Binder design against TATA-box-binding protein

The target is TATA-box-binding protein from the DPANN group, possibly a single domain of it.

Target sequence: MAETTPSTKSKSEYKIQNIVATTSLGKPVPLVKLARTQPNTEYNPKTFPGLVLRIKEPKSAVLVFSSGNLVCTGTKSVAQVKKVIEEVIKQLRKINVNVTITPKITVQNIVASGTIDLKLNLNFLALEMENTE

Starting minibinder: SNFADLLDPDFIRDFTLLAKLLDLDDDDDEDKEKTKEALEELRQRLAEKARKFEREMEEEKKKKKEEEDE

This is the structural model for those sequences.
């Protein structure tokens, strides 16, 4: 449940572990054509209305809807999200779907881990909880 | 209805887990059956939410159009 932080660190640090972001390409995406031409896609419209596209670098996955809405997960920075969206746009260009806008990225979720350099008295907090050991 | 409404915490968690399971390149064969079952379950949950959202979007478009016409 509660995580005990190391007592020796004096500096606050955090690492972003995952960012989930969305954007709209502003135009429809032909999912059947995309799935037919790109090898790292999964599209089964009878069971799922979106196409899952895996990107190797940055390592990530993108959920593509026919409306042009995208959901990106697996990235660790907004800069990586931008690269992934640019890669999706490049793949669409190969099938003659030209995205002419600069899509606006909306960050929906961030998972981060880290340490706090606030010199919290963790022994004091543990005693007040009196939950275990 | 906003596209972000589809992205509740459960949807985000399920899609992220789906992505991780699809990206298992170092399978040792012993977990392939469990991975396939987990993927199918995740696909079904994601699909249910996505279909519900699409239906709600279509209903909101109809209501919005009727209000503009009146």
């Amino acid at each position: 449940m509660a995580e005990t932080t190391p007592s020796t660190k004096s500096k606050s640090e955090y690492k972003i572990q995952n960012i989930v972001a969305t954007t709209s390409l502003g135009k429809p995406v032909p999912l059947v054509k995309l799935a037919r031409t790109q090898p790292n896609t999964e599209y089964n419209p009878k069971t799922f209305p979106g196409l899952v596209l895996r990107i190797k670098e940055p390592k990530s996955a993108v959920l593509v809807f026919s409306s042009g809405n995208l959901v990106c997960t697996g990235t660790k920075s907004v800069a990586q999200v931008k690269k992934v969206i640019e890669e999706v746009i490049k793949q669409l260009r190969k099938i003659n779907v030209n995205v002419t806008i600069t899509p606006k990225i909306t960050v929906q979720n961030i998972v981060a881990s880290g340490t706090i350099d606030l010199k919290l008295n963790l022994n004091f907090l543990a005693l007040e909880m009196e939950n275990t050991e | 209805s906003n596209f972000a409404d589809l992205l509740d915490p459960d949807f985000i968690r399920d899609f992220t887990l789906l992505a991780k399971l699809l990206d298992l390149d170092d399978d040792d064969d012993e977990d392939k059956e469990k991975t396939k079952e987990a993927l199918e379950e995740l696909r079904q949950r994601l699909a249910e939410k996505a279909r519900k959202f699409e239906r709600e979007m279509e209903e909101e478009k109809k209501k919005k159009k009727e209000e503009e016409d009146e």

All structures and effects described here come from a structural model, so they are plausible predictions that no experiment has checked.

Q: What does Ala19→Ile, in the binder's first helix, do to the starting design?

A: It is predicted to diminish binding sharply. Alanine only grazes the target's Ala61 and Thr73, whereas isoleucine packs against them, but the binder's Phe15 loses the target's Val52, Ala61 and Val62. The branched side chain may crowd its neighbour. The start remains the working design.

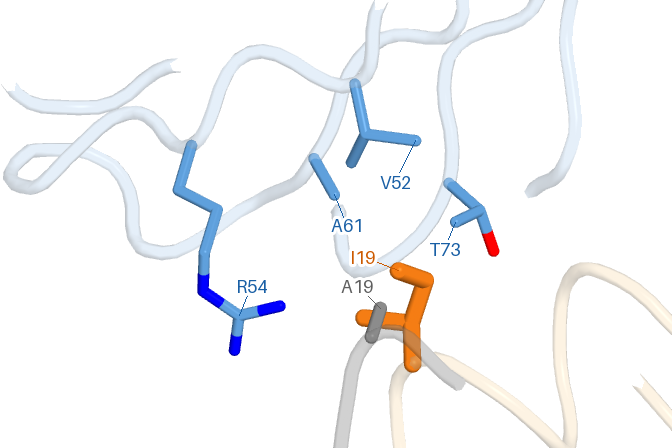
Ala19→Ile near target Val52, Arg54, Ala61 and Thr73, with the old side chain gray, the new one orange and target residues blue. These views use one predicted model apiece and draw its polar contacts as dashes; only those that persist from model to model count as bonds in the text.

Q: How does the design fare with Phe15→His in the same helix?

A: Predicted binding falls steeply. Phenylalanine lies across the target's strands, touching Val52, Ala61, Val62, Leu63, Val71 and Thr73. With histidine, the model cannot place the binder reliably. A smaller, polar ring probably suits this largely hydrophobic patch poorly, and Phe15 stays.

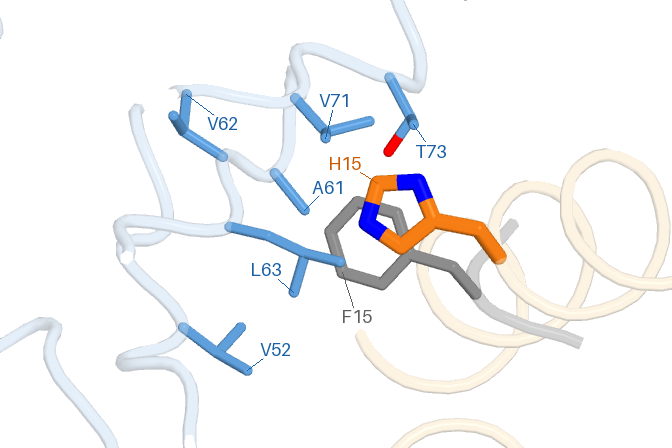
Phe15→His with target Val52, Ala61, Val62, Leu63, Val71 and Thr73.

Q: What follows from Asp23→Glu, further along the first helix?

A: Predicted binding is essentially unchanged. Aspartate forms a salt bridge with the target's Lys59, while the longer glutamate merely rests against it. The bridge apparently adds little, and the swap is not kept.

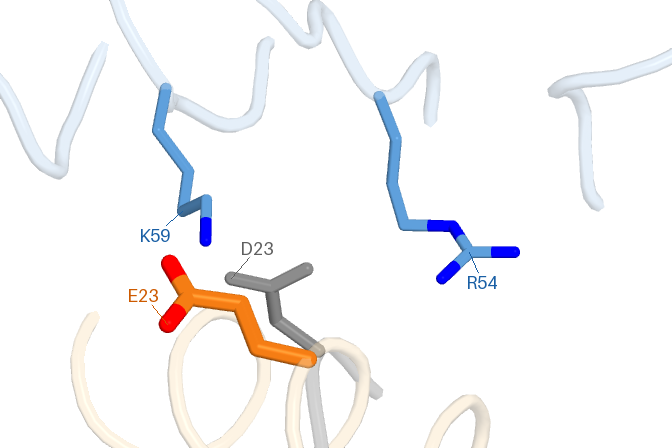
Asp23→Glu beside target Arg54 and Lys59.

Q: What about Arg43→Ala, in the binder's second helix?

A: This swap is predicted to diminish binding. Arginine packs against the target's Glu42 and forms a salt bridge with it. Alanine only brushes the target's Thr47 and Phe48, so it is probably too small to offer anything in exchange. The working design stands.

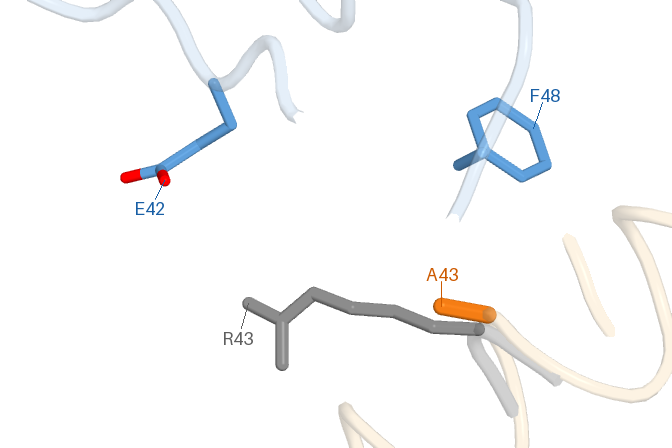
Arg43→Ala near target Glu42 and Phe48.

Q: Does Ile12→Leu, in the first helix, make a difference?

A: Hardly any is predicted. Isoleucine touches the target's Val20 and Asn109, and leucine keeps only Val20. Either hydrophobic shape seems adequate, so Ile12 is retained.

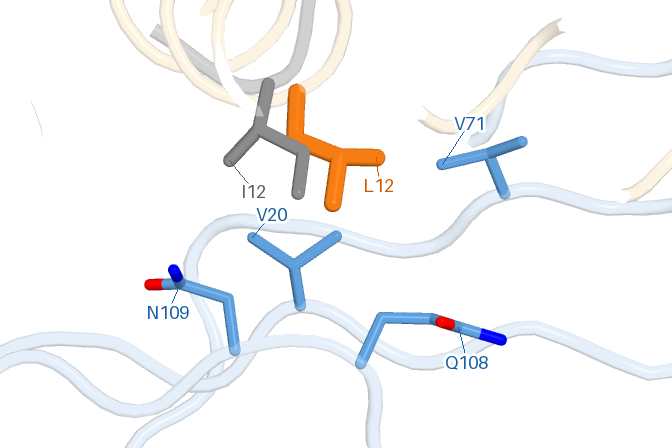
Ile12→Leu with target Val20, Val71, Gln108 and Asn109.

Q: How does a design carrying Asp23→Gln compare?

A: It is expected to bind about as well as the working design. Neutral glutamine gives up the salt bridge but still leans on the target's Lys59, and it hydrogen-bonds to the backbone of target Ser60. A negative charge looks optional here. The swap is set aside.

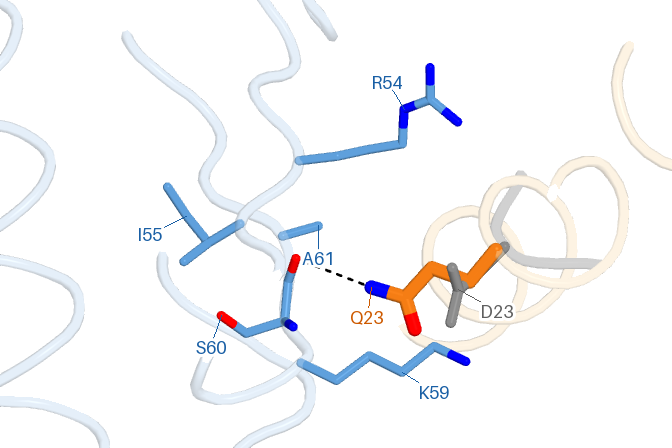
Asp23→Gln near target Arg54, Lys59 and Ser60.

Q: And Asp23→Asn?

A: Predicted binding holds level. Asparagine packs against the target's Lys59, with a backbone hydrogen bond in place of the salt bridge. Elsewhere, the binder's Thr16 gains a hydrogen bond to target Asn18, while its Phe15 leaves target Val52. The position appears tolerant of polar side chains, and Asp23 stays.

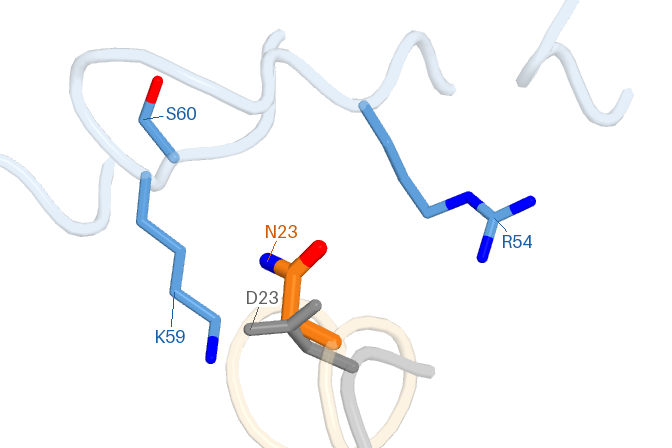
Asp23→Asn beside target Arg54, Lys59 and Ser60.

Q: What is the effect of Arg43→Leu in the second helix?

A: The swap is predicted to boost binding. Leucine abandons the salt bridge to the target's Glu42 and packs against Phe48, an aromatic residue in a target loop. Alanine loses the same bridge but hardly reaches that ring, which suggests that the new hydrophobic packing is what pays.

Other contacts shift too. The binder's Phe15 trades target Val52 for Cys72, and its Thr16 hydrogen-bonds to target Asn18. The Leu43 variant becomes the working design.

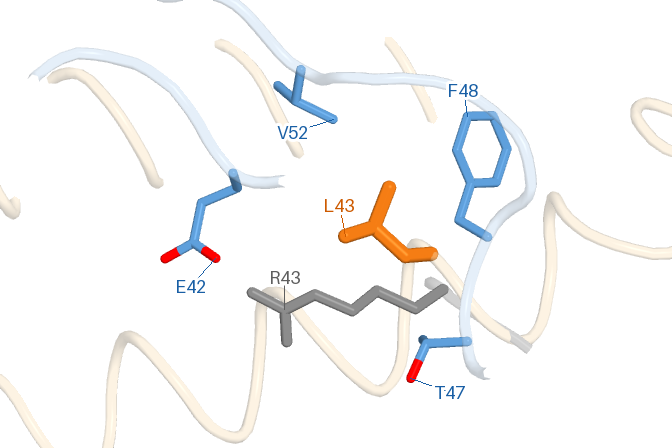
Arg43→Leu with target Glu42, Thr47, Phe48 and Val52.

Q: With Leu43 in place, what does Phe15→Ala do?

A: A large loss of binding is predicted. The ring covers the target's Ala61, Val62, Leu63, Val71, Cys72 and Thr73, whereas alanine manages only a contact with Val20 and a backbone hydrogen bond to Thr73. The binder's Phe11 also slips off target Leu63. A methyl group presumably leaves too much of the patch uncovered, and the swap is dropped.

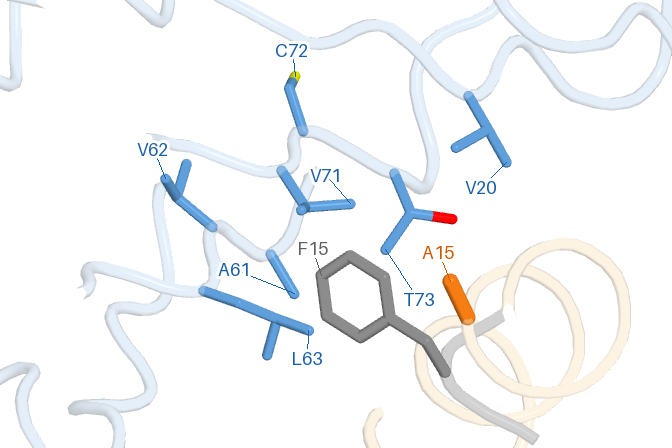
Phe15→Ala among target Val20, Ala61, Leu63, Val71, Cys72 and Thr73.

Q: How does Leu22→Ile, in the first helix, turn out?

A: It is predicted to diminish binding. Both side chains pack against the target's Arg54, and the isoleucine design also shows a backbone hydrogen bond to it, so the contacts do not explain the loss. One possibility is that isoleucine, which branches next to the backbone, suits a helix less well. Leu22 remains.

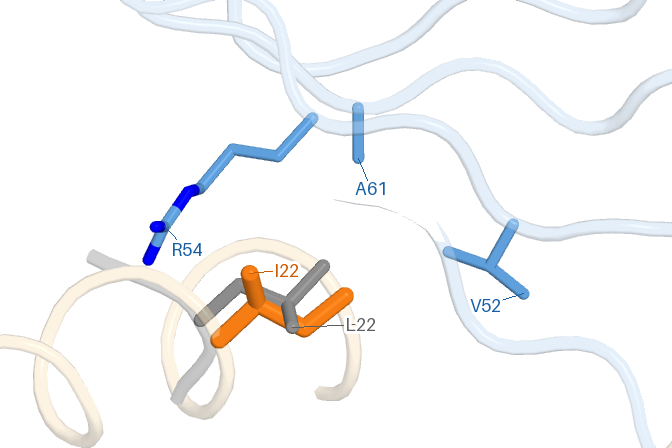
Leu22→Ile near target Val52, Arg54 and Ala61.

Q: What happens with Phe15→Leu?

A: Binding is predicted to diminish greatly. Leucine keeps the target's Leu63, Val71 and Thr73 and adds Val20, but loses Ala61, Val62 and Cys72. The binder's Thr16 also loses its hydrogen bond to target Thr73. Taken with histidine and alanine, this suggests that the site needs a broad, flat, nonpolar ring, so phenylalanine is kept.

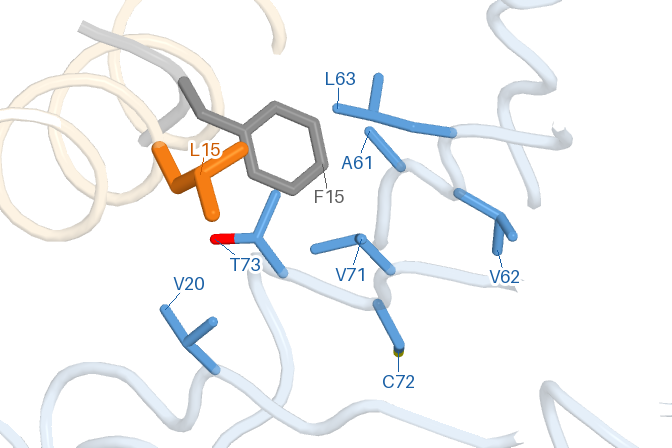
Phe15→Leu among target Val20, Ala61, Val62, Leu63, Val71 and Cys72.

Q: One helical turn earlier, what comes of Phe11→Tyr?

A: The model predicts much weaker binding. Phenylalanine rests on the target's Leu63, but the tyrosine design has no dependable bound position. The added hydroxyl may lack room or a polar partner, though there are no reliable contacts to confirm this. The working design is unchanged.

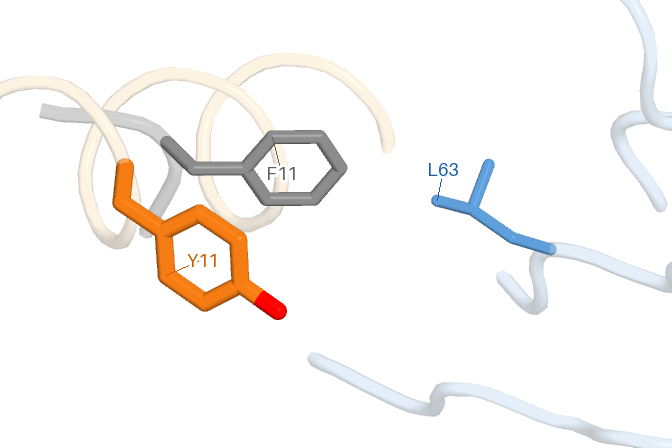
Phe11→Tyr beside target Leu63, with the variant overlaid on the earlier design's pose.

Q: What does Met57→Glu, in the second helix, do?

A: It is predicted to diminish binding severely. Methionine only skims the target's Ser67 and Asn69, and glutamate makes no lasting contact. The binder's Ala50 also loses target Phe48 and Phe65. Such light contact at position 57 hardly explains so large an effect, but a charge there may unsettle the helix's packing. Met57 stays.

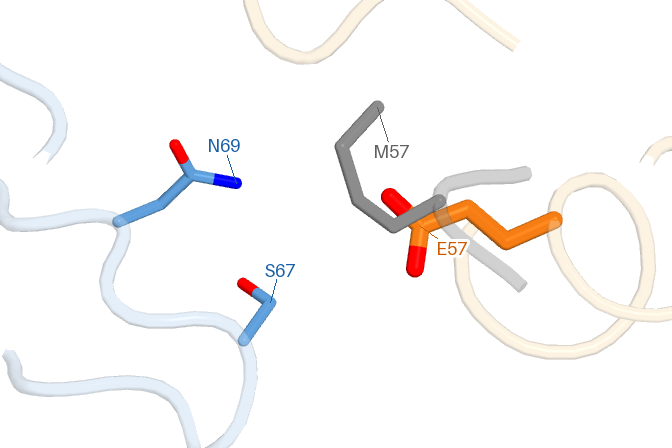
Met57→Glu near target Ser67 and Asn69.

Q: How does Gln44→Lys, in the same helix, compare?

A: Predicted binding stays much the same. Both residues just graze the target's Thr47, so the added charge probably has little to act on. The binder's Leu18 picks up target Val52 without evident benefit, and the swap is not adopted.

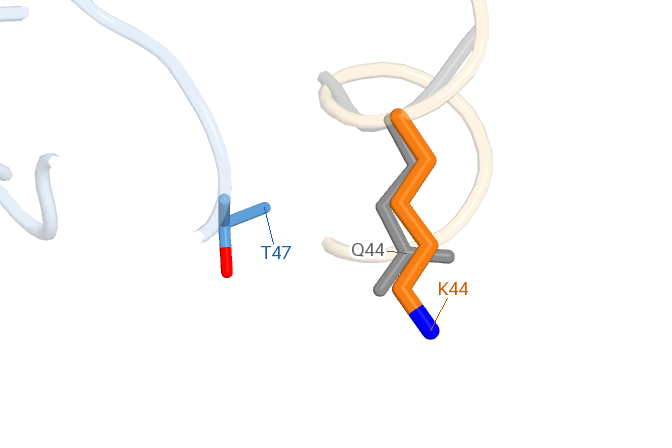
Gln44→Lys beside target Thr47.

Q: What results from Thr16→Asn in the first helix?

A: A boost in binding is predicted. Threonine and asparagine both hydrogen-bond to the target's Asn18 and Thr73, and the binder's Phe15 loses target Val62, so the contacts alone do not account for the gain. An amide, with its separate donor and acceptor, may meet these polar partners at better angles. Asn16 joins Leu43 in the working design.

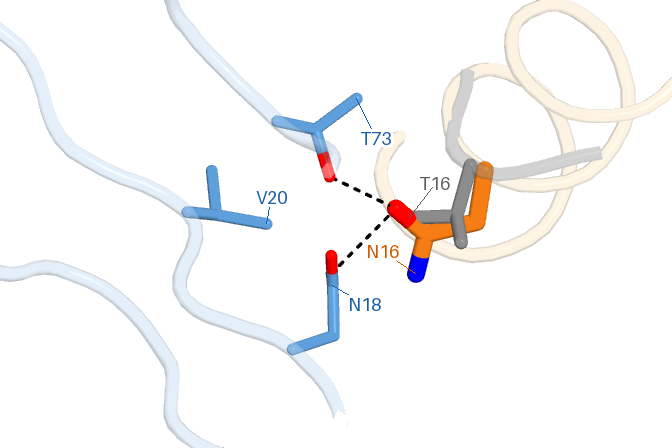
Thr16→Asn with target Asn18, Val20 and Thr73.

Q: What does Phe15→Ala do now that Asn16 sits next door?

A: It is again predicted to diminish binding heavily. The ring's packing across the target's strands gives way to a contact with Val20 and a backbone hydrogen bond to Thr73. The binder's Asn16 also loses its bond to target Thr73, so the ring may help hold its neighbour in position. Phe15 is retained.

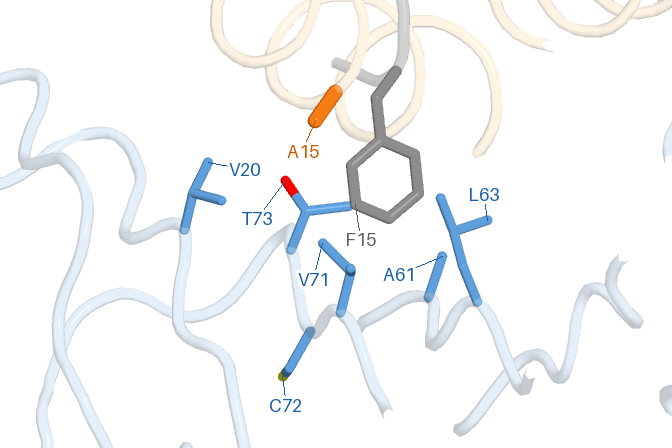
Phe15→Ala in the Asn16 design, among target Val20, Ala61, Leu63, Val71, Cys72 and Thr73.

Q: What about Asp27→Glu, in the loop between the binder's helices?

A: No real change in binding is predicted. Neither residue keeps a steady contact with the target, and the charge is the same, which likely explains the indifference. Asp27 stays.

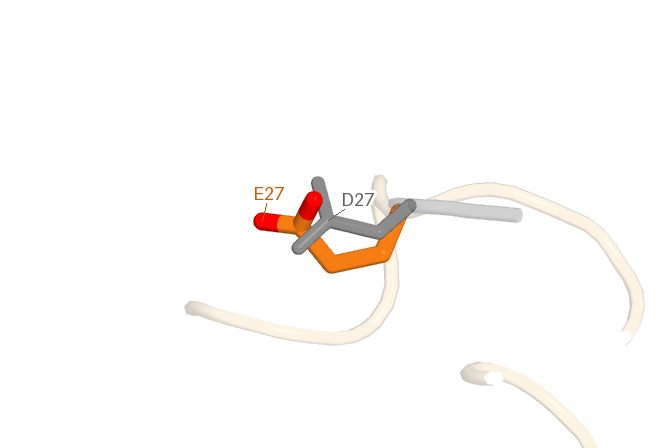
Asp27→Glu, with no target residue near enough to draw.

Q: How does the design fare with Leu18→Tyr in the first helix?

A: Its predicted binding matches the working design's fairly closely. Both side chains pack on the target's Val52. Elsewhere, the binder's Phe3 and Leu7 gain contacts while its Ala50, Phe53 and Glu54 lose some. The larger ring seems to fit without adding anything, and it is not carried forward.

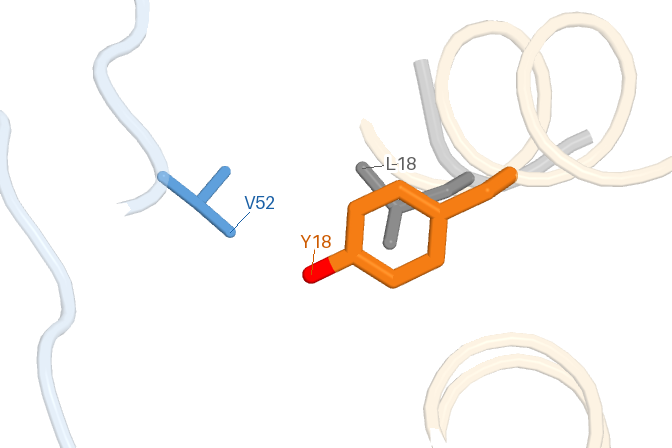
Leu18→Tyr beside target Val52.

The best design overall carries Arg43→Leu and Thr16→Asn. It is predicted to bind far better than the start, with a confidently modelled interface.

Final sequence: SNFADLLDPDFIRDFNLLAKLLDLDDDDDEDKEKTKEALEELLQRLAEKARKFEREMEEEKKKKKEEEDE

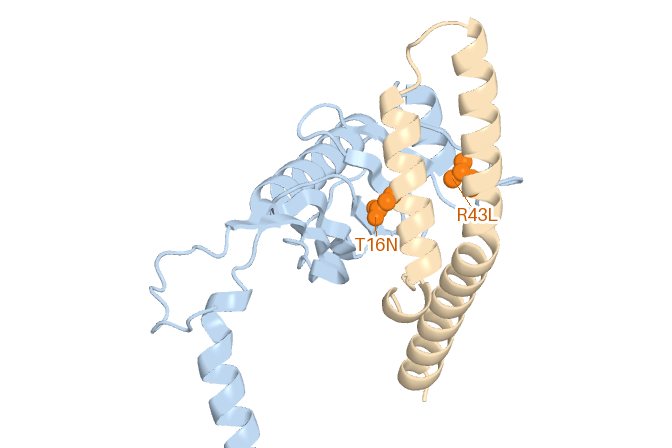
The final complex, with the target pale blue, the binder pale orange and the side chains that differ from the start as orange spheres.

The predictions favor hydrophobic cover of the target's strands around Ala61, Leu63 and Val71. On the binder, that means phenylalanine at positions 11 and 15, with a small alanine at 19 and leucine at 22 against target Arg54. Beside this core, they favor asparagine at binder position 16, hydrogen-bonding to target Asn18 and Thr73.

The target's Phe48 offers another hydrophobic anchor, met by the binder's Leu43, Leu46, Ala47 and Ala50. Packing there appears more valuable than a salt bridge to target Glu42. Binder positions 12, 18, 23, 27 and 44 tolerate the alternatives tried.

The swaps to avoid, by these predictions, are a smaller or more polar residue at binder position 15, tyrosine at 11, isoleucine at 19 or 22, alanine at 43, and glutamate in place of Met57.